The target is a DUF86 domain-containing protein from unclassified Acidobacteriota, or possibly one domain of it: MVADADIVRDRESHIRRYVGDLRDMAGISEAAFLENRERQYAVLHALQLAIEASVDIATHICAADNLGIPSSYAEAFDLLERAGIVDSTVATELRGMARFRNRIVHFYGEIDLRLVYGLLHNHLEDFDRYLAAIERYLSRKA

The starting design is a 66-residue minibinder: SEEKEAEAALSFLRELFFGIVGKSPADVTKESLEEYKRDAEKIAEKIDTPELHEFLAAIDAELAKQ

The predicted pose of the binder on its target:
């Protein structure tokens, strides 16, 4: 079975929208971010959705290419890396984001907001690299 | 936009609150509930949706248990 490009590209459009929202919200100093709870919540919302859409693409490809059934969000990216679909740098960063997303459950005192600020300013391009890798994968399957 | 950001914040805050109440009720404190309420009331200055009203009511219900 071949991965459904329409399904994948629908999820890619969601990632681009959420990453765009994150970039729009990044225009804030760390001090101001730490004092702006509404911005913090909106950033976490968009990050969570971008990560989930990234996992959706990964699990679809795992099923279509028979790469295994991931037991966690992080394993989905590991399977793509083992198959040569994403490189080790992208896979490492997305596994870290997947583990971060799994820890969002406890808001009070458990979310490291300085880490979130770092993700917002230093790691959004990891989503761009992921999308580029997925488009290369789709080209090989065409 | 200010409304779009407020709606995104509401969506996250609701998911966090209901997740904690359902899965980690021991972590629910009066202080945390009062903080959720202050945040929800700030959001309410910018948007007015059924989801917001349901959230405010749910917070008040949990406060009554404290």
């Amino acid at each position: 079975m071949v991965a459904d490009a329409d399904i994948v590209r629908d999820r890619e459009s969601h990632i681009r929208r959420y990453v765009g929202d994150l970039r729009d919200m990044a225009g804030i100093s760390e001090a101001a971010f730490l004092e702006n709870r509404e911005r913090q919540y909106a950033v976490l919302h968009a990050l969570q959705l971008a990560i989930e859409a990234s996992v959706d693409i990964a699990t679809h490809i795992c099923a279509a290419d028979n790469l295994g059934i991931p037991s966690s969000y992080a394993e989905a990216f590991d399977l793509l890396e083992r198959a040569g679909i994403v490189d080790s740098t992208v896979a490492t960063e997305l596994r870290g984001m997947a583990r971060f997303r799994n820890r969002i459950v406890h808001f009070y005192g458990e979310i490291d907001l300085r880490l979130v600020y770092g993700l917002l300013h230093n790691h959004l391009e990891d989503f761009d690299r992921y999308l580029a890798a997925i488009e290369r994968y789709l080209s090989r399957k065409a | 936009s200010e409304e779009k950001e407020a709606e995104a914040a509401l969506s996250f805050l609701r998911e966090l609150f209901f997740g904690i109440v359902g899965k980690s009720p021991a972590d629910v404190t009066k202080e945390s509930l009062e903080e959720y309420k202050r945040d929800a009331e700030k959001i309410a200055e910018k948007i007015d949706t059924p989801e917001l009203h349901e959230f405010l009511a749910a917070i008040d219900a949990e406060l009554a248990k404290q």

The site lies on the target's helices. Target residues Y41, A42, L44, H45 and I104 form a largely nonpolar patch, bordered by the charged D21, R37, E38 and R39. The binder lays A8, A9, S11, F12 and L13 of its first helix against this patch, with K4, E5 and E15 adding polar contacts. From its second helix, E35 and D39 form salt bridges with target R37, and K46 forms one with target E38.

All structures and binding outcomes described here come from computation, and none has been measured at the bench. Each variant is made from, and compared with, the best design so far, called the parent sequence.

## Variant 1: S11Q, F12M, L16V

With S11Q, F12M and L16V together, predicted binding is far weaker. In the parent sequence, S11 rests against target H45, F12 sits among target Y41, L44, H45 and I104, and L16 grazes target I104. The variant cannot be placed reliably on the target, so no new contacts point to the edit responsible.

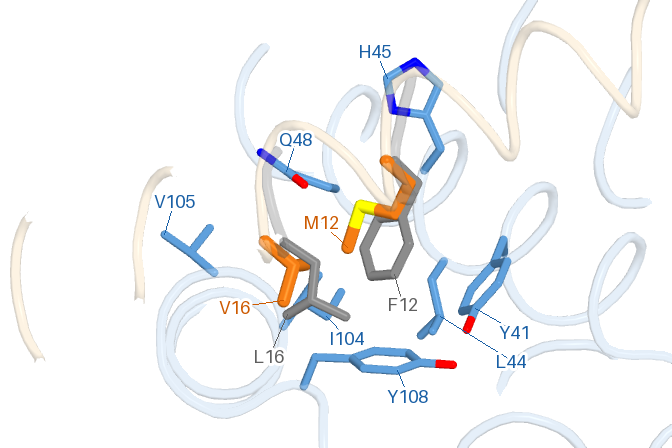
F12M and L16V near target Y41, L44, H45 and I104, with old side chains in gray, new ones in orange and target residues in blue. Each close-up shows one of several predicted models, with close polar atoms joined by dashes; the text counts only contacts that most of the models share.

## Variant 2: S11Q, F12L, E35M

The combination of S11Q, F12L and E35M ranks far lower, and its binding geometry is uncertain. F12L takes an aromatic ring out of the central patch, while E35M removes a charge that pairs with target R37. Either could matter, but their effects cannot be separated from each other or from S11Q.

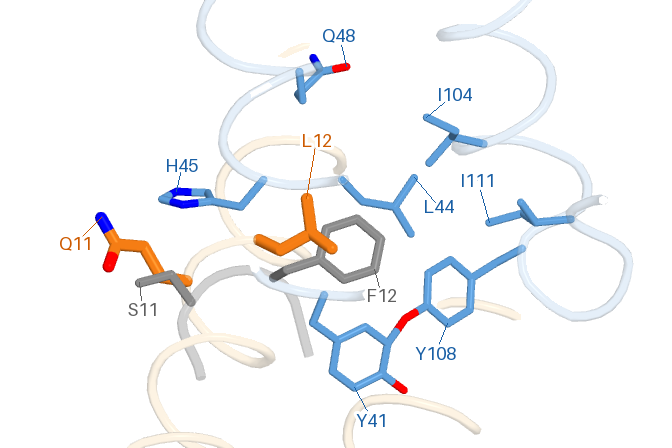
F12L and S11Q near target Y41, L44, H45 and I104.

## Variant 3: L16V

L16V alone makes the modelled interaction far weaker, leaving no dependable placement. Binder L16 only brushes target I104, so the contacts do not explain a loss this large. Valine is shorter and branches next to the backbone, which may cost both reach and stability in the first helix.

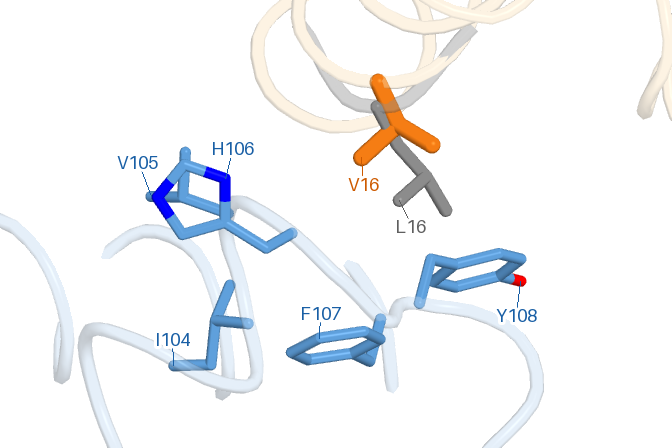
L16V beside the target stretch from I104 to Y108.

## Variant 4: A8V, L16Y, E31S

Predicted binding is much weaker with A8V, L16Y and E31S, and no clear bound arrangement emerges. Binder A8 lies against target A42 and H45, L16 is near target I104, and E31 has no lasting contact. A valine ill suited to the helix or a bulky tyrosine could be responsible, but neither is isolated.

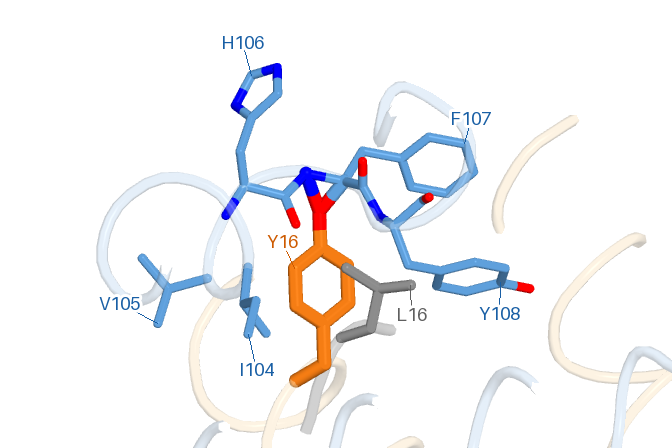
L16Y with target I104, V105, H106, F107 and Y108.

## Variant 5: A8Q

A8Q ranks far below the parent sequence. The alanine's methyl group meets target A42 and H45, whereas the glutamine variant has no trustworthy placement. One plausible reason is that a polar amide in this spot gives up water without finding a hydrogen-bond partner.

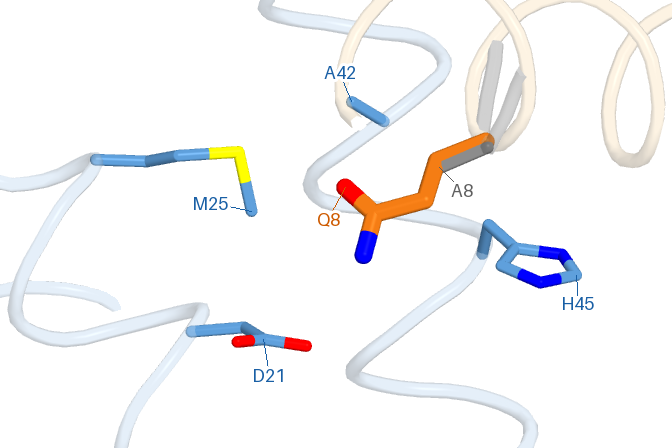
A8Q, laid onto the parent sequence's pose, near target D21, M25, A42 and H45.

## Variant 6: K46L

The modelled interaction gets much weaker with K46L. Binder K46, on the second helix, lies along target E38 and forms a salt bridge with it. Leucine offers that carboxylate no opposite charge, and the variant finds no settled position, suggesting that the ion pair helps anchor the binder.

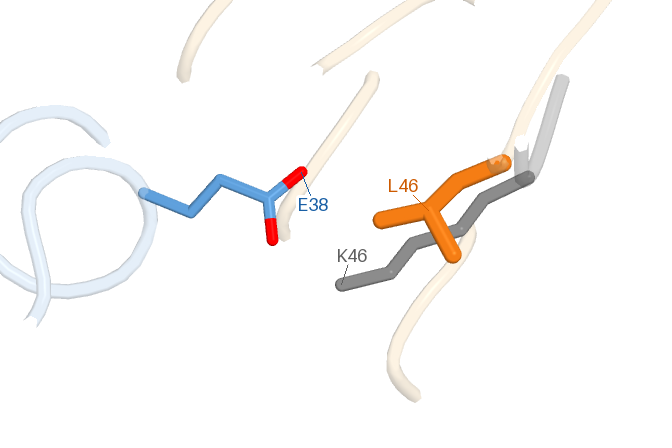
K46L opposite target E38.

## Variant 7: S11Q

With S11Q alone, predicted binding is stronger, and this variant becomes the parent sequence. Serine and glutamine both lie against target H45, so no new partner explains the gain, although the longer side chain may cover the histidine ring better. Variants 1 and 2 also contain this edit, showing how a useful change can be hidden by its companions.

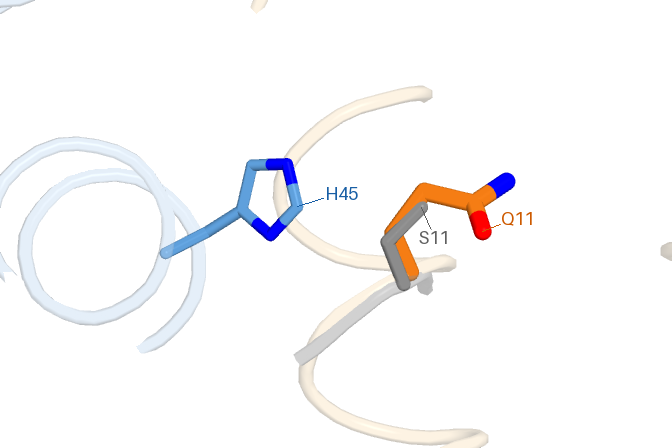
S11Q beside target H45.

## Variant 8: Q11K, D39N, I43L

Together, Q11K, D39N and I43L rank far lower, with no reliable complex. In the parent sequence, Q11 meets target H45, I43 skims target E38, and D39 makes a salt bridge to target R37 and a hydrogen bond to target Y41. Losing the aspartate's charge is a reasonable suspect, though the new lysine or leucine may contribute.

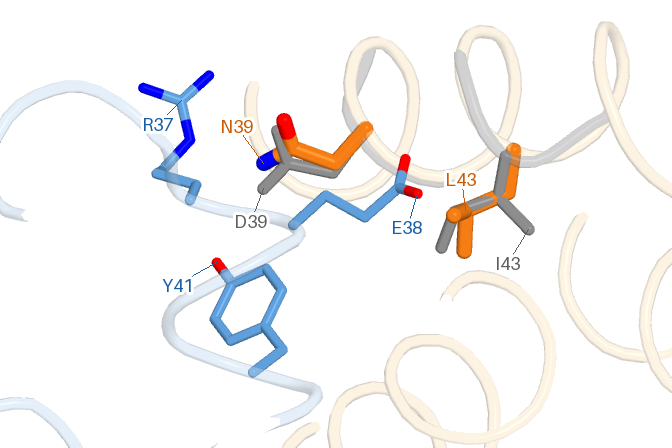
D39N and I43L, laid onto the parent sequence's pose, near target R37, E38 and Y41.

## Variant 9: L16V

L16V, now made alongside Q11, again leaves predicted binding far weaker. In this parent sequence L16 rests against target Y108, while the valine variant cannot be positioned with confidence. The same result in two backgrounds supports the inference that leucine's length or helix preference matters here.

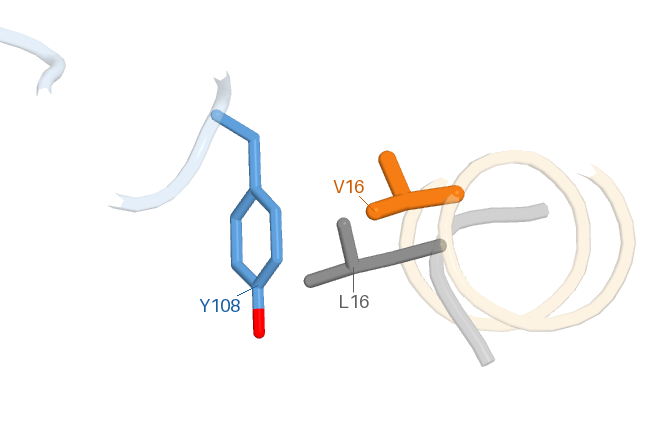
L16V beside target Y108.

## Variant 10: A9S

A9S makes the modelled interaction much weaker. Binder A9 sits against target E38, and with serine the bound orientation is unresolved. The edit adds only a hydroxyl, but that group may be costly to bury between closely fitted helices, and serine also favors a helix less than alanine does.

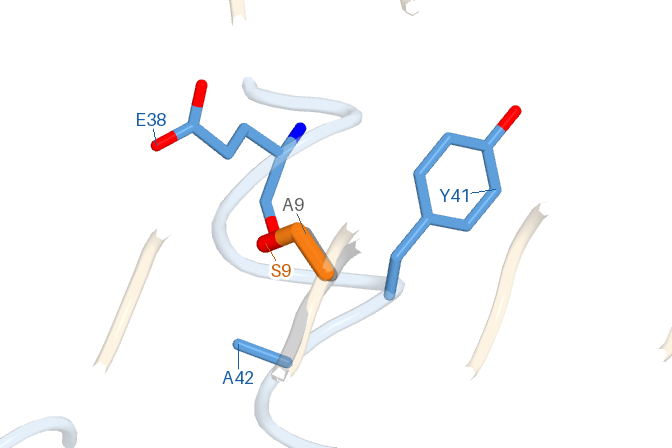
A9S, laid onto the parent sequence's pose, near target E38, Y41 and A42.

## Variant 11: F12M

F12M ranks higher and joins S11Q in the parent sequence. Methionine keeps the phenylalanine's partners, target Y41, L44, H45 and I104, and binder L16 gains contact with target Y41. The flexible side chain may fit this nonpolar patch more easily than a rigid ring, letting the next helical turn settle against the target.

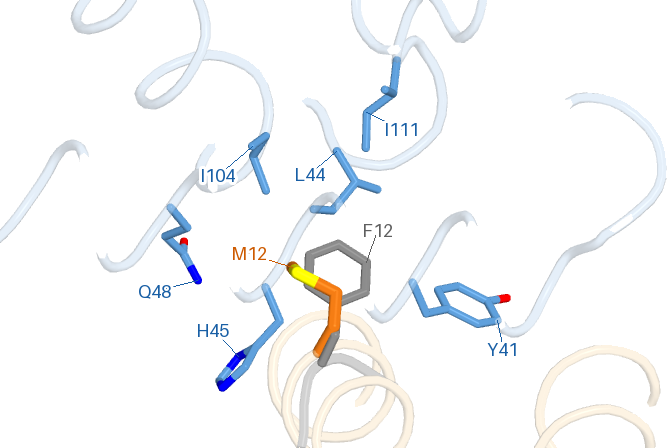
F12M among target Y41, L44, H45 and I104.

## Variant 12: L16E

Predicted binding is far weaker with L16E. Binder L16 now nestles against target Y41, I104 and Y108, while the glutamate variant yields no credible placement. A charged carboxylate probably pays heavily for leaving water to sit among these aromatic and aliphatic side chains.

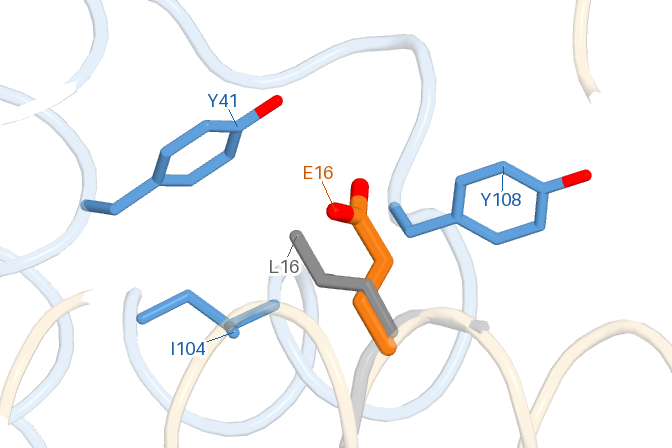
L16E, laid onto the parent sequence's pose, near target Y41, I104 and Y108.

## Variant 13: A8L, K23R, E35Q

With A8L, K23R and E35Q, the modelled interaction gets stronger, and all three edits enter the parent sequence. Binder L8 keeps the contact with target A42 but loses target H45, and neighboring A9 now also meets target A42. Binder R23 lightly reaches target V105 and H106, where lysine had no consistent partner. Binder Q35 stays against target R37 without the salt bridge.

No single edit can take the credit. Still, leucine is accommodated at position 8 where glutamine was not, which suggests that polarity matters more than size in that comparison.

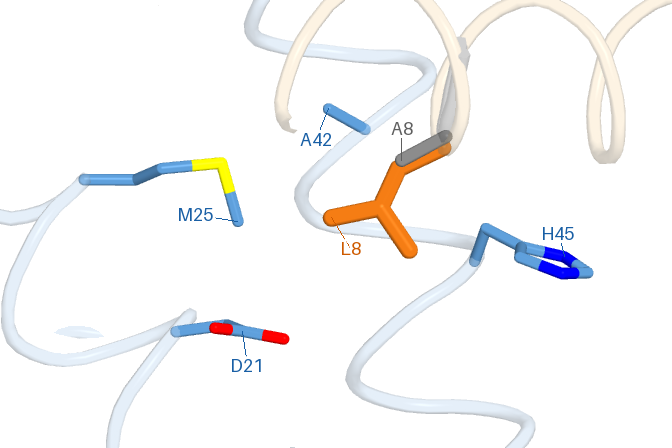
A8L near target D21, M25, A42 and H45.

## Variant 14: E5M

E5M leaves predicted binding about the same, and the parent sequence keeps E5. Both side chains lie against target M25 and R39. Methionine gives up the salt bridge to target R39, but adds contact with target A42 and removes a negative charge near target E38. These effects may roughly cancel.

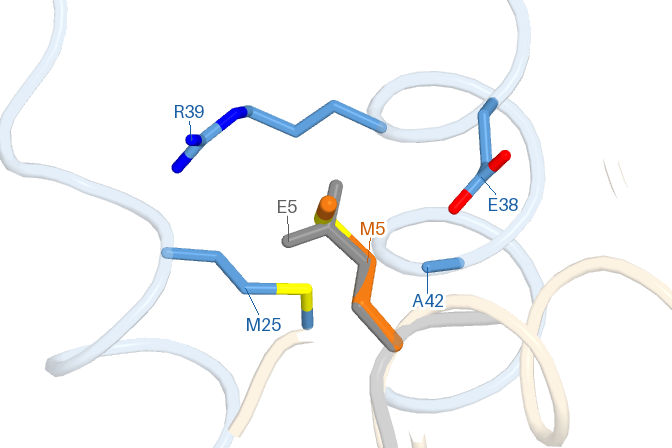
E5M among target M25, E38, R39 and A42.

## Variant 15: K4H, E5N, L8F

The variant carrying K4H, E5N and L8F ranks lower. Binder H4 replaces the salt bridge to target D21 with a hydrogen bond, and N5 keeps target M25 but loses target R39. Binder F8 spreads beyond target A42 to D21, H45, A46 and L49. The lost ion pairs may outweigh this wider contact, or the ring may crowd the site.

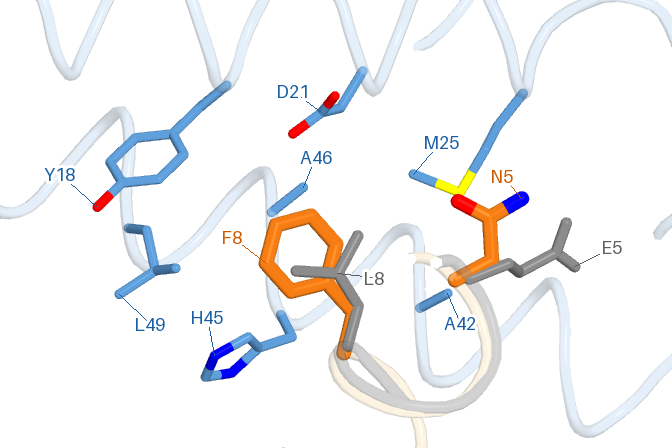
L8F and E5N near target D21, M25, A42, H45, A46 and L49.

## Variant 16: Q35Y

Q35Y makes predicted binding weaker. Tyrosine lies against target R37, as glutamine does, and even adds a hydrogen bond to it, so the contacts do not account for the decline. A new hydrogen bond need not be a net gain, since both partners could otherwise bond to water.

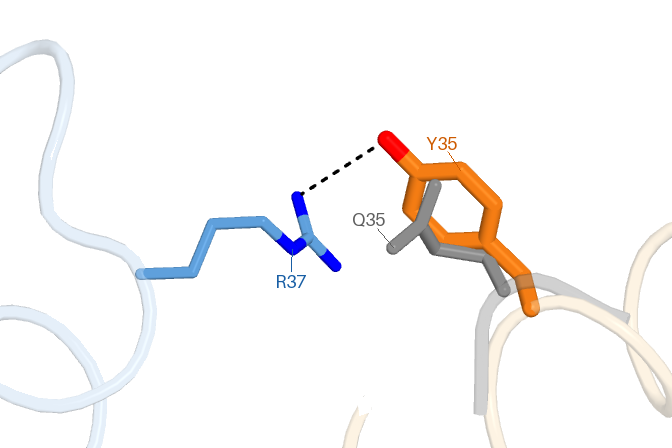
Q35Y beside target R37.

## Variant 17: E2R, A6E, Q35F

The modelled interaction is far weaker with E2R, A6E and Q35F. Binder position 2 loses its slight touch on target E38, while E6 brings a negative charge close to that same glutamate. Binder F35 keeps target R37 and adds target Y108, and binder L8 gains target H45, but binder K42 now sits near the similarly charged target R37. Repulsion plausibly outweighs the added packing, although no edit is isolated.

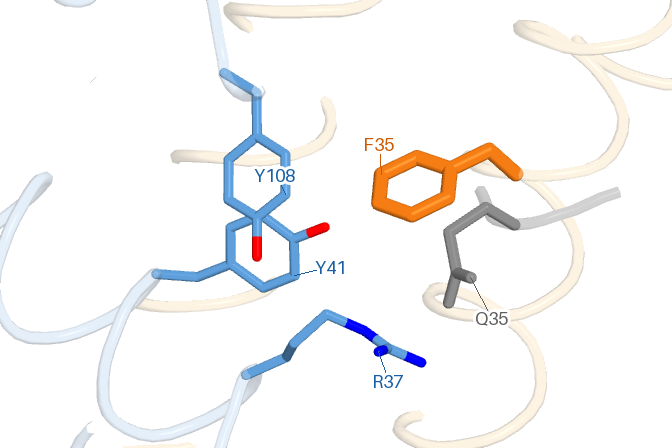
Q35F near target R37, Y41 and Y108.

## Variant 18: D39Y

D39Y ranks far lower, and the parent sequence stands. Binder D39 holds target R37 by a salt bridge and target Y41 by a hydrogen bond, while the tyrosine variant has no well-defined binding mode. Lost charge, added bulk or both may undo that arrangement, in keeping with the loss seen when D39N is part of variant 8.

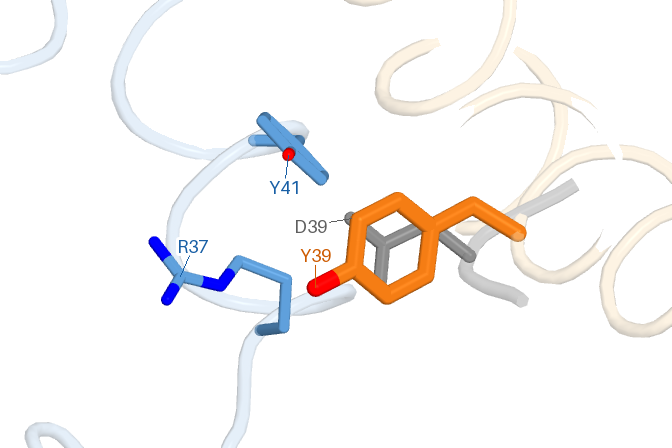
D39Y beside target R37 and Y41.

## The best design and what the target wants

The best design overall is variant 13: SEEKEAELALQMLRELFFGIVGRSPADVTKESLEQYKRDAEKIAEKIDTPELHEFLAAIDAELAKQ

It carries A8L, S11Q, F12M, K23R and E35Q, ranks far higher than the starting design, and has a confidently predicted interface.

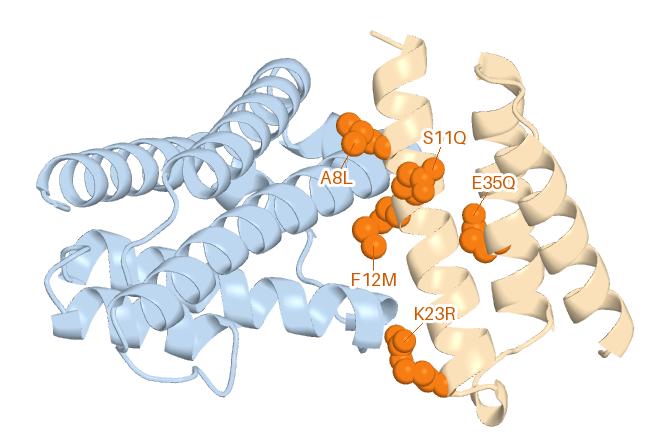
The whole final complex, with the target in pale blue, the binder in pale orange and side chains that differ from the start as orange spheres.

The predictions favor a first helix that presents a well-fitted nonpolar face. Methionine is preferred to phenylalanine at binder position 12, among target Y41, L44, H45 and I104. Around it, binder A9, L13 and L16 meet target Y41, with L16 also reaching target Y108. Glutamine is preferred to serine at position 11, against target H45. Leucine fits position 8, against target A42, although its contribution is not separated from those of binder R23 and Q35.

At the rim, the predictions favor complementary charges on the second helix: aspartate at binder position 39 for target R37 and Y41, and lysine at position 46 for target E38. Other salt bridges appear more negotiable, since position 5 accepts methionine and the best design has a neutral position 35. Binder K4 and E15 retain polar contacts with target D21 and Q48, respectively, but neither is tested alone.

The changes to avoid, by these predictions, are polar side chains at binder positions 8 and 9, valine or glutamate at 16, tyrosine at 35 or 39, loss of the lysine at 46, and probably extra negative charge near target E38.